Designing a nanobody against an archaeal flagella cluster protein

How can one binder satisfy greasy side chains, acidic side chains and exposed backbone within the same small site? That is the problem posed by this flagella cluster protein from Archaea, where a strand, a helix and a loop lie close together. Burying nonpolar surface is generally favorable, but a polar group stripped of water needs a new partner.

The target, possibly one domain of the protein: MASVENIDEMKSYLTPREENEMTASYQNTTSIACPVCEESFDYLVVCKRPETSLSLGKVMNLCTVTNEDGRLFLFTHE

The starting nanobody: QVQLQESGGGLVQPGGSLRLSCAASGSISDINLMGWYRQTPGNQRELVATIYSFGLTNYADSLKGRFTISRENAENTVYLQMNSLKPEDTAIYYCKYLFGTPGGRLETYWGQGTQVTVSS

Modelled complex:
Amino acid sequence: MASVENIDEMKSYLTPREENEMTASYQNTTSIACPVCEESFDYLVVCKRPETSLSLGKVMNLCTVTNEDGRLFLFTHE
Amino acid sequence: QVQLQESGGGLVQPGGSLRLSCAASGSISDINLMGWYRQTPGNQRELVATIYSFGLTNYADSLKGRFTISRENAENTVYLQMNSLKPEDTAIYYCKYLFGTPGGRLETYWGQGTQVTVSS
Repeated sequence: MASVENIDEMKSYLTPREENEMTASYQNTTSIACPVCEESFDYLVVCKRPETSLSLGKVMNLCTVTNEDGRLFLFTHE
Repeated sequence: QVQLQESGGGLVQPGGSLRLSCAASGSISDINLMGWYRQTPGNQRELVATIYSFGLTNYADSLKGRFTISRENAENTVYLQMNSLKPEDTAIYYCKYLFGTPGGRLETYWGQGTQVTVSS
């Protein structure tokens, strides 16, 4: 399992899309590689709470990372 | 095209330290990922550490705390500080350069590798 530091810095290079009380989503419009698997990803989803509900709309692979504070970051791969 | 030049490998005693460097030249992308992987005979290359041009780092869990990756963007050079070296760290260490194109396709370049040997 990979350990990622300073993951929050990535937000500056992504395009914010939707945000609510549970999550914030960012689209990968700059073709940045996923920090977990080093493949393309579509969205970064930042989970604001320890319990989060997601609707993905289809079956897809997710790469998961937690930051220093334990916050969950999800990278979607279609 | 990107060319990668690794240096800093060698022979060191257990508990010792080494600093690897890798310089990238050629058509350098502004947003890229560079890093280090290592390989022992008969095994797949495994992640050691990566760092994005904007500073985000990723480490193999088992190596965190002993190894530190850093980069000097003005020279497109990445470094791996390896402390408290153990015999199991013996491997060929490869530099990697990775960037995305506008079409979402990723391009990968590898260095030729530098040998690190940790033994009494």

All structures and binding effects here are computed predictions, not experimental findings. Numbering runs sequentially along each chain and follows no antibody scheme. Every swap is made in the binder, and each variant is built on and compared with the best design so far.

1. Tyr59 pairs backbones with target Ser3, Leu98 rests against target Ala33 and Glu38, and Gly100 grazes target Ser31. How would you rate Tyr59 to Trp, Leu98 to Phe and Gly100 to Val together? Prediction: very harmful, most likely. The binder can no longer be placed reliably. All three swaps add bulk, so crowding is plausible, but none can be singled out.

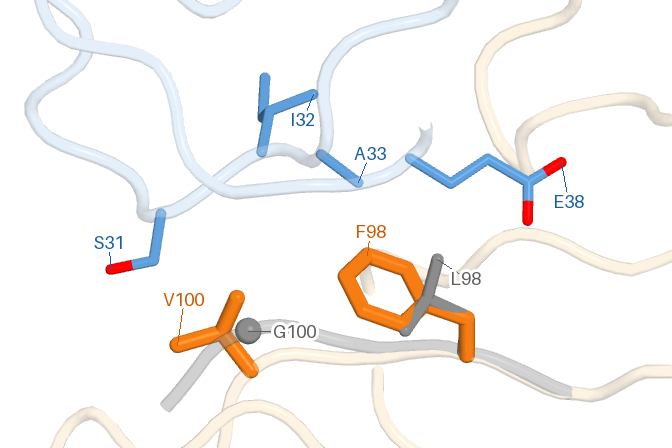
Leu98 to Phe and Gly100 to Val are laid onto the earlier pose, with old side chains gray, new ones orange, and target Ser31, Ala33 and Glu38 blue. The close-ups each come from a single predicted structure, whose polar contacts are dashed; the discussion ignores those that don't recur across predictions.

2. Tyr59 holds target Ser3 through its backbone. Does Tyr59 to Trp alone make a tighter or a looser binder? Prediction: looser, with no dependable pose. Tryptophan offers the same backbone groups, so its larger ring may be what fits poorly beside the target strand.

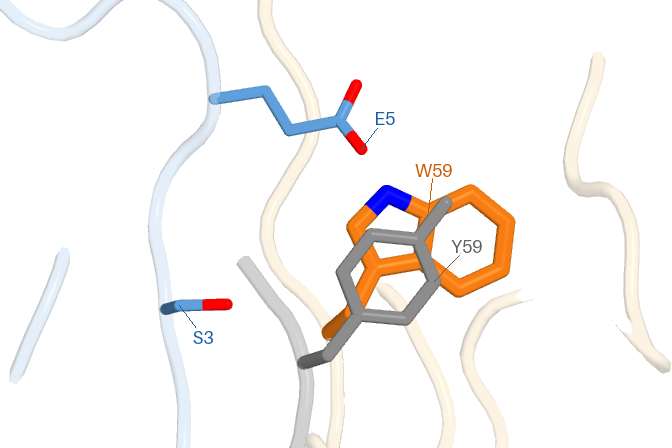
Tyr59 to Trp is shown beside target Ser3 and Glu5.

3. Ile31 brushes target Tyr13, Thr30 and Ile32. Tyr52 nestles against target Met10, Ile32 and Pro35 and hydrogen-bonds to the backbone of target Ala33, while Tyr59 pairs with target Ser3. What would you anticipate from Ile31 to Met, Tyr52 to Thr and Tyr59 to Phe? Prediction: a steep decline, leaving the pose uncertain. Losing the well-connected Tyr52 ring is a plausible cause, though it is not isolated here.

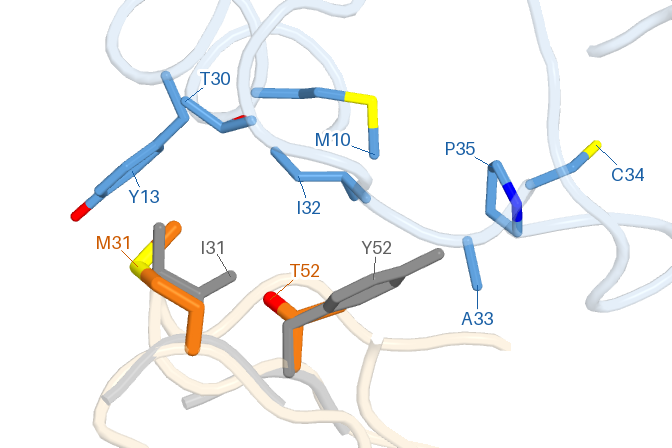
Tyr52 to Thr and Ile31 to Met are overlaid on the earlier pose near target Met10, Tyr13 and Ile32.

4. Leu56, in CDR2, lies against target Val4, Asn6, Ile7 and Met10. Is Leu56 to Gln harmful or helpful? Prediction: harmful. No clear binding arrangement emerges. An amide probably pays too much to shed its water on this largely nonpolar patch.

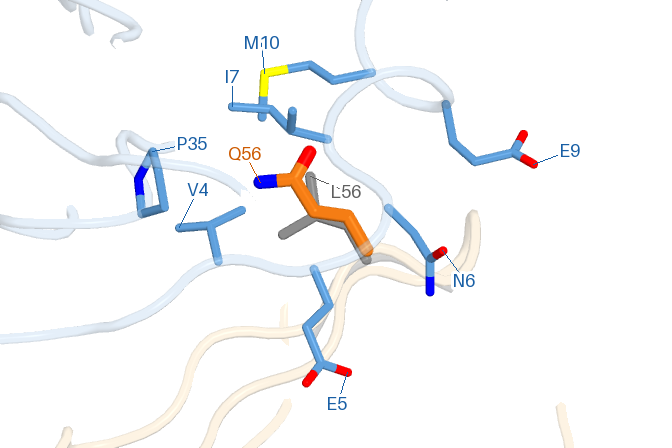
Leu56 to Gln is shown among target Val4, Ile7 and Met10.

5. Tyr52 and Leu56 cover the patch around target Met10, and Thr57 pairs backbones with target Glu5. Are Tyr52 to Arg, Leu56 to Ala and Thr57 to Arg likely to reinforce the interaction? Prediction: no, they likely undermine it badly. The pose becomes unreliable. Despite the acidic residues nearby, positive charge seems a poor substitute for nonpolar packing.

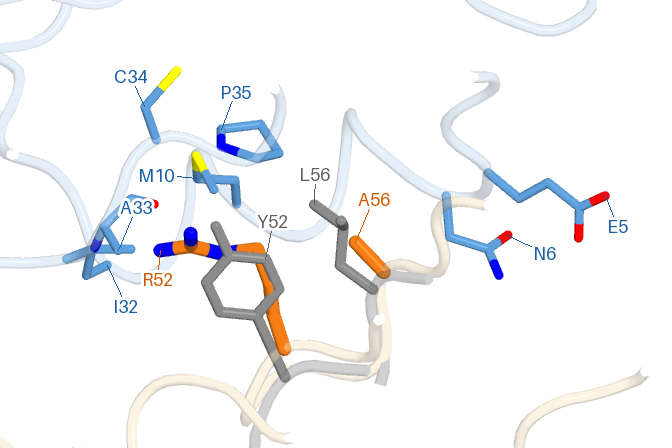
Tyr52 to Arg and Leu56 to Ala are overlaid on the earlier pose near target Met10 and Pro35.

6. Tyr52 bonds to target Ala33, Phe54 leans on target Met10 and Tyr13, and Leu98 meets target Ala33 and Glu38. How would you rate Tyr52 to Phe, Phe54 to Leu and Leu98 to Thr? Prediction: very harmful, most likely, with no trustworthy pose. A hydroxyl, an aromatic ring and some nonpolar reach disappear together, and these losses may add up.

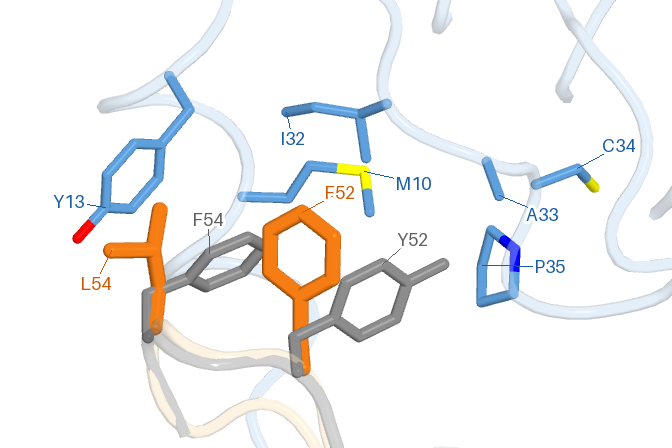
Tyr52 to Phe and Phe54 to Leu are overlaid on the earlier pose near target Met10, Tyr13 and Ala33.

7. Phe54 covers target Met10 and Tyr13, Gly55 has no lasting contact, and Thr57 pairs with target Glu5. Do Phe54 to Asn, Gly55 to Ser and Thr57 to Ser make a tighter or a looser binder? Prediction: much looser, and its placement is unclear. Uncovering the target helix could be responsible, as could altering the shape of CDR2.

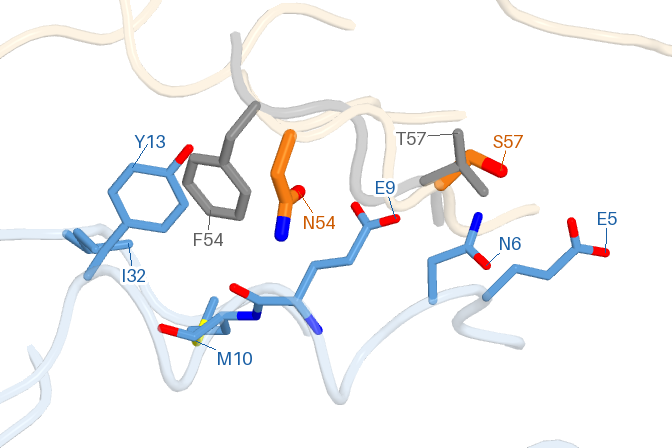
Phe54 to Asn and Thr57 to Ser are overlaid on the earlier pose near target Glu5, Met10 and Tyr13.

8. Thr50, in CDR2, only skims target Glu38. What would you anticipate from Thr50 to Gly? Prediction: a large improvement, and the swap is carried forward. Gly50 makes no lasting contact itself. Binder Ile31 now settles against target Tyr13, binder Tyr37 against target Glu38 and binder Phe54 against target Glu9, while binder Asn58 leaves target Val4. Removing the side chain may let the surrounding surface seat better.

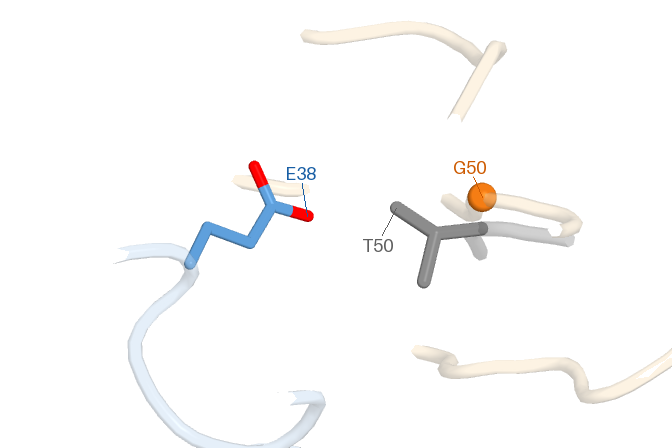
Thr50 to Gly is shown beside target Glu38.

9. Leu56 touches target Val4, Asn6, Ile7 and Met10, Thr57 bonds to target Glu5 through backbone and side chain, and Leu106 in CDR3 lies on target Ala33, Glu39 and Ser40. Are Leu56 to Met, Thr57 to Lys and Leu106 to Ser harmful or helpful? Prediction: helpful, and all three are kept. Met56 also reaches target Pro35, Lys57 retains the backbone pairing, and Ser106 hydrogen-bonds to target Glu39 and the backbone of target Glu38. Binder Tyr59 and Asp61 gain contact with the target strand, though some packing is lost, including that of binder Tyr52 with target Met10. Both methionine's flexible reach and serine's polar match could contribute.

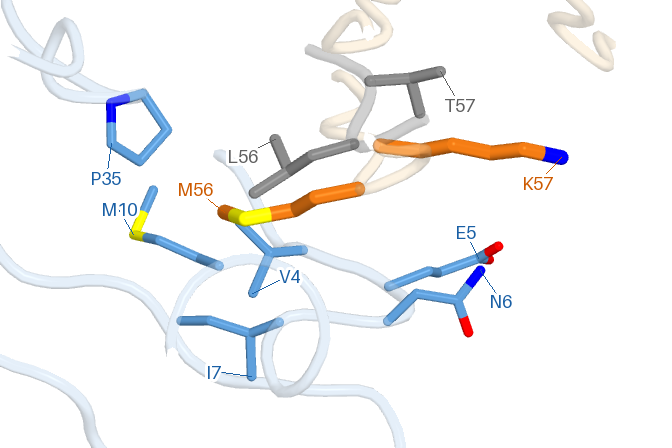
Leu56 to Met and Thr57 to Lys are shown with target Val4, Glu5, Met10 and Pro35.

10. Asn58, in CDR2, hydrogen-bonds to the backbone of target Pro35. Is Asn58 to Val likely to reinforce the interaction? Prediction: yes, and this becomes the best design so far. Val58 presses against that proline, and binder Tyr52 regains target Met10. Nonpolar contact here seems worth more than a hydrogen bond that must compete with water.

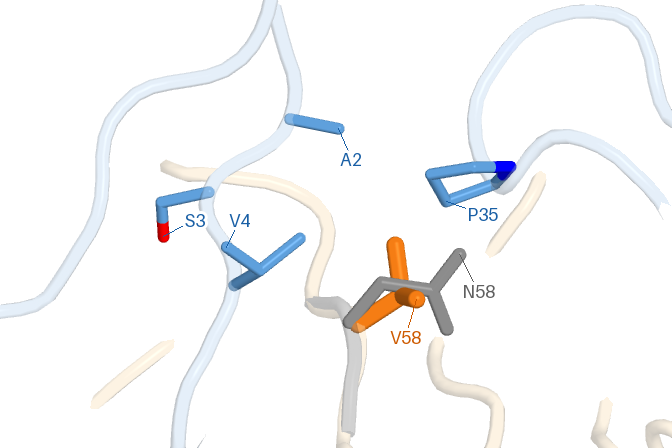
Asn58 to Val is shown with target Val4 and Pro35.

11. Tyr52 contacts target Met10, Ile32 and Pro35 and bonds to the backbone of target Ala33. How would you rate Tyr52 to Leu? Prediction: very harmful, most likely. Leu52 merely grazes target Met10 and Ile32, the hydrogen bond is gone, and binder Lys64 loses its salt bridge to target Glu5. Being hydrophobic is apparently not enough without tyrosine's ring, its hydroxyl or both.

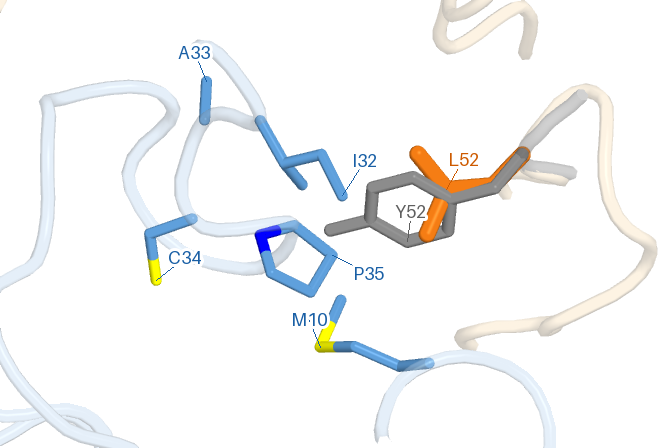
Tyr52 to Leu is shown among target Met10, Ile32, Ala33 and Pro35.

12. Tyr52 spans target Met10 and Pro35, Phe54 covers target Glu9, Met10, Tyr13 and Ile32, and Ser106 bonds to target Glu38 and Glu39. Do Tyr52 to Asp, Phe54 to Glu and Ser106 to Met make a tighter or a looser binder? Prediction: far looser, with no credible pose. Carboxylates probably suit neither the greasy patch nor its acidic rim, and methionine lacks serine's hydroxyl.

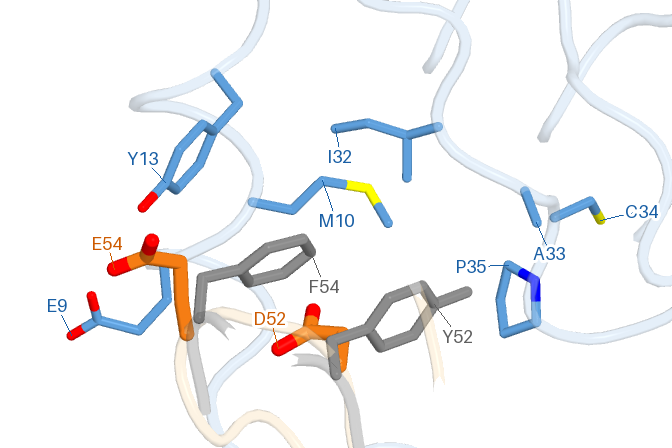
Tyr52 to Asp and Phe54 to Glu are overlaid on the earlier pose near target Glu9, Met10 and Ile32.

13. Lys57 pairs backbones with target Glu5. What would you anticipate from Lys57 to Ile? Prediction: essentially no change, so lysine stays. Ile57 keeps the pairing, although binder Tyr52 slips off target Met10. A contact made through the backbone probably leaves the side chain free to vary.

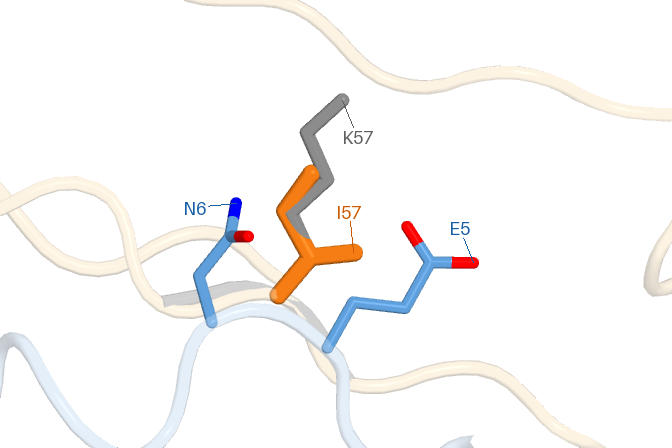
Lys57 to Ile is shown beside target Glu5 and Asn6.

14. With Lys57 still paired to target Glu5, is the reversal Lys57 to Thr harmful or helpful? Prediction: neither, and it is not adopted. The backbone bond persists, while binder Tyr59 loses its packing against target Glu5. This suggests that the gain in variant 9 comes mainly from position 56, position 106 or both.

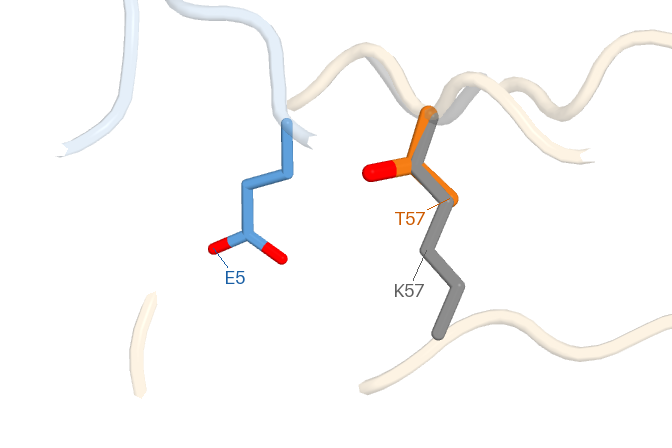
Lys57 to Thr is shown beside target Glu5.

15. Pro102, in CDR3, has only glancing contact with target Ser31. Is Pro102 to Glu likely to reinforce the interaction? Prediction: no, it likely leaves it as is, and proline stays. Glu102 is just as peripheral, which may explain the tolerance. The salt bridge from binder Lys64 to target Glu5 disappears without evident cost.

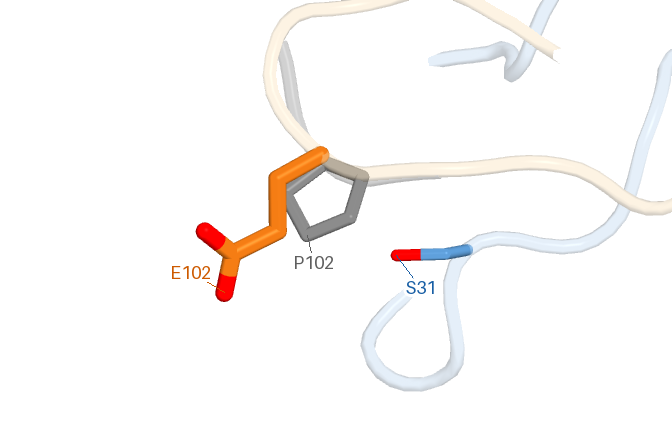
Pro102 to Glu is shown near target Ser31.

16. Met56 stretches from target Val4 to target Pro35, Leu98 rests on target Glu38, and Ser106 bonds to target Glu38 and Glu39. How would you rate Met56 to Leu, Leu98 to Ser and Ser106 to Ala? Prediction: harmful, most likely. Leu56 falls short of target Pro35 and Ala106 loses the hydrogen bonds. A new bond from Ser98 to target Glu38 apparently cannot compensate, though each swap's share is unknown.

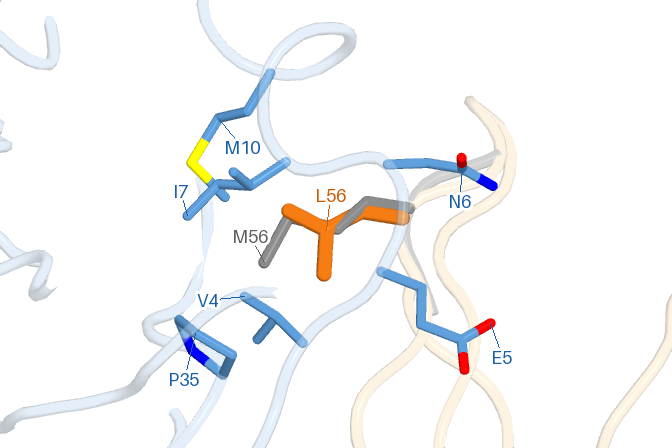
Met56 to Leu is shown among target Val4, Ile7, Met10 and Pro35.

17. Gly55, in CDR2, sits just within reach of target Glu5 and Asn6. Does Gly55 to Ala make a tighter or a looser binder? Prediction: neither, so glycine remains. Ala55 has the same faint contacts, suggesting room for a methyl group but little for it to grip.

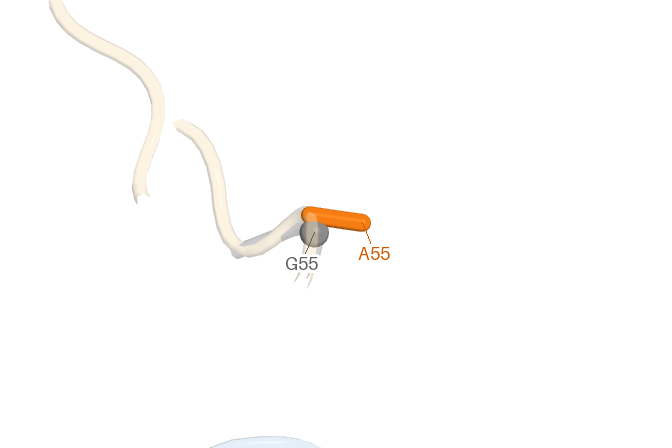
Gly55 to Ala is shown with no target residue close enough to draw.

18. Gly100, in CDR3, brushes target Ser31, Ala33 and Ser40. What would you anticipate from Gly100 to Val alone? Prediction: essentially no change, and it is not kept. Val100 fits against target Ser31 and Ala33, but binder Thr101 loses its bond to target Ser40 and binder Lys64 its salt bridge. Gains and losses may cancel.

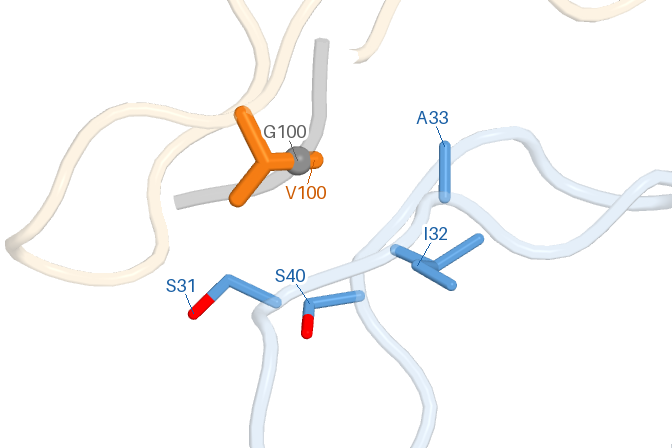
Gly100 to Val is shown with target Ser31, Ala33 and Ser40.

19. Arg105, in CDR3, hydrogen-bonds through its backbone to target Ser40. Is Arg105 to Lys harmful or helpful? Prediction: roughly neutral, so arginine stays. Lys105 keeps the charge but only skims target Glu39 and Ser40. The contacts do not explain why the lost bonding costs so little.

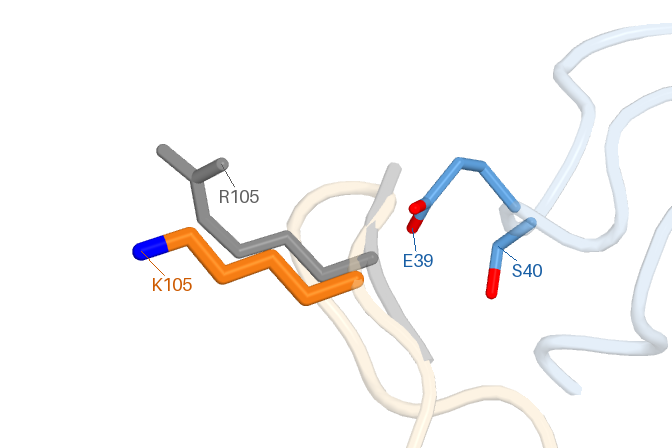
Arg105 to Lys is shown near target Glu39 and Ser40.

The best design overall is variant 10, which is predicted to bind far better than the starting nanobody. It carries Thr50 to Gly, Leu56 to Met, Thr57 to Lys, Asn58 to Val and Leu106 to Ser.

Its sequence: QVQLQESGGGLVQPGGSLRLSCAASGSISDINLMGWYRQTPGNQRELVAGIYSFGMKVYADSLKGRFTISRENAENTVYLQMNSLKPEDTAIYYCKYLFGTPGGRSETYWGQGTQVTVSS

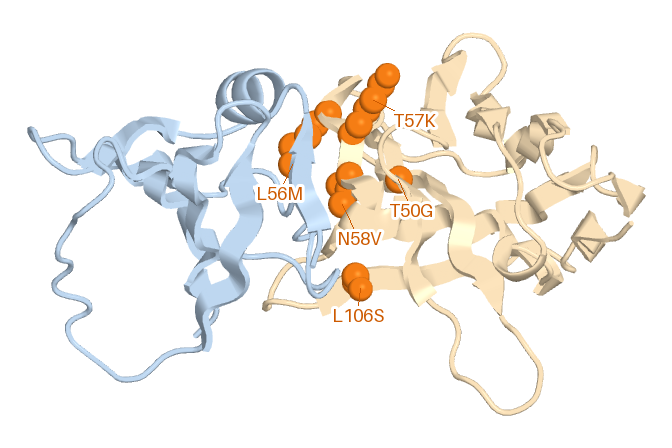
The whole final complex shows the target in pale blue and the binder in pale orange, with side chains that differ from the start as orange spheres.

What does this target want from a binder? The predictions favor a CDR2 that covers the nonpolar surface around target Met10, Ile32 and Pro35. On the binder, that means tyrosine at 52, a nonpolar chain such as methionine at 56, valine at 58 and glycine at 50, where removing the side chain gives the largest modelled gain. Phenylalanine at 54 also appears favored, although it is only ever replaced alongside other swaps.

Around this core, the predictions favor polar partners. Binder positions 57 and 59 pair backbones with the target strand, binder Tyr37 and Lys96 engage target Glu38, and binder Leu98 rests against it. Serine at 106 plausibly suits the acidic target loop, though no variant isolates it. Binder positions 55, 57, 100, 102 and 105 tolerate the single swaps tried, without gain. The predictions argue against leucine at 52, glutamine at 56, tryptophan at 59, and combinations that trade the CDR2 aromatics for small or charged side chains.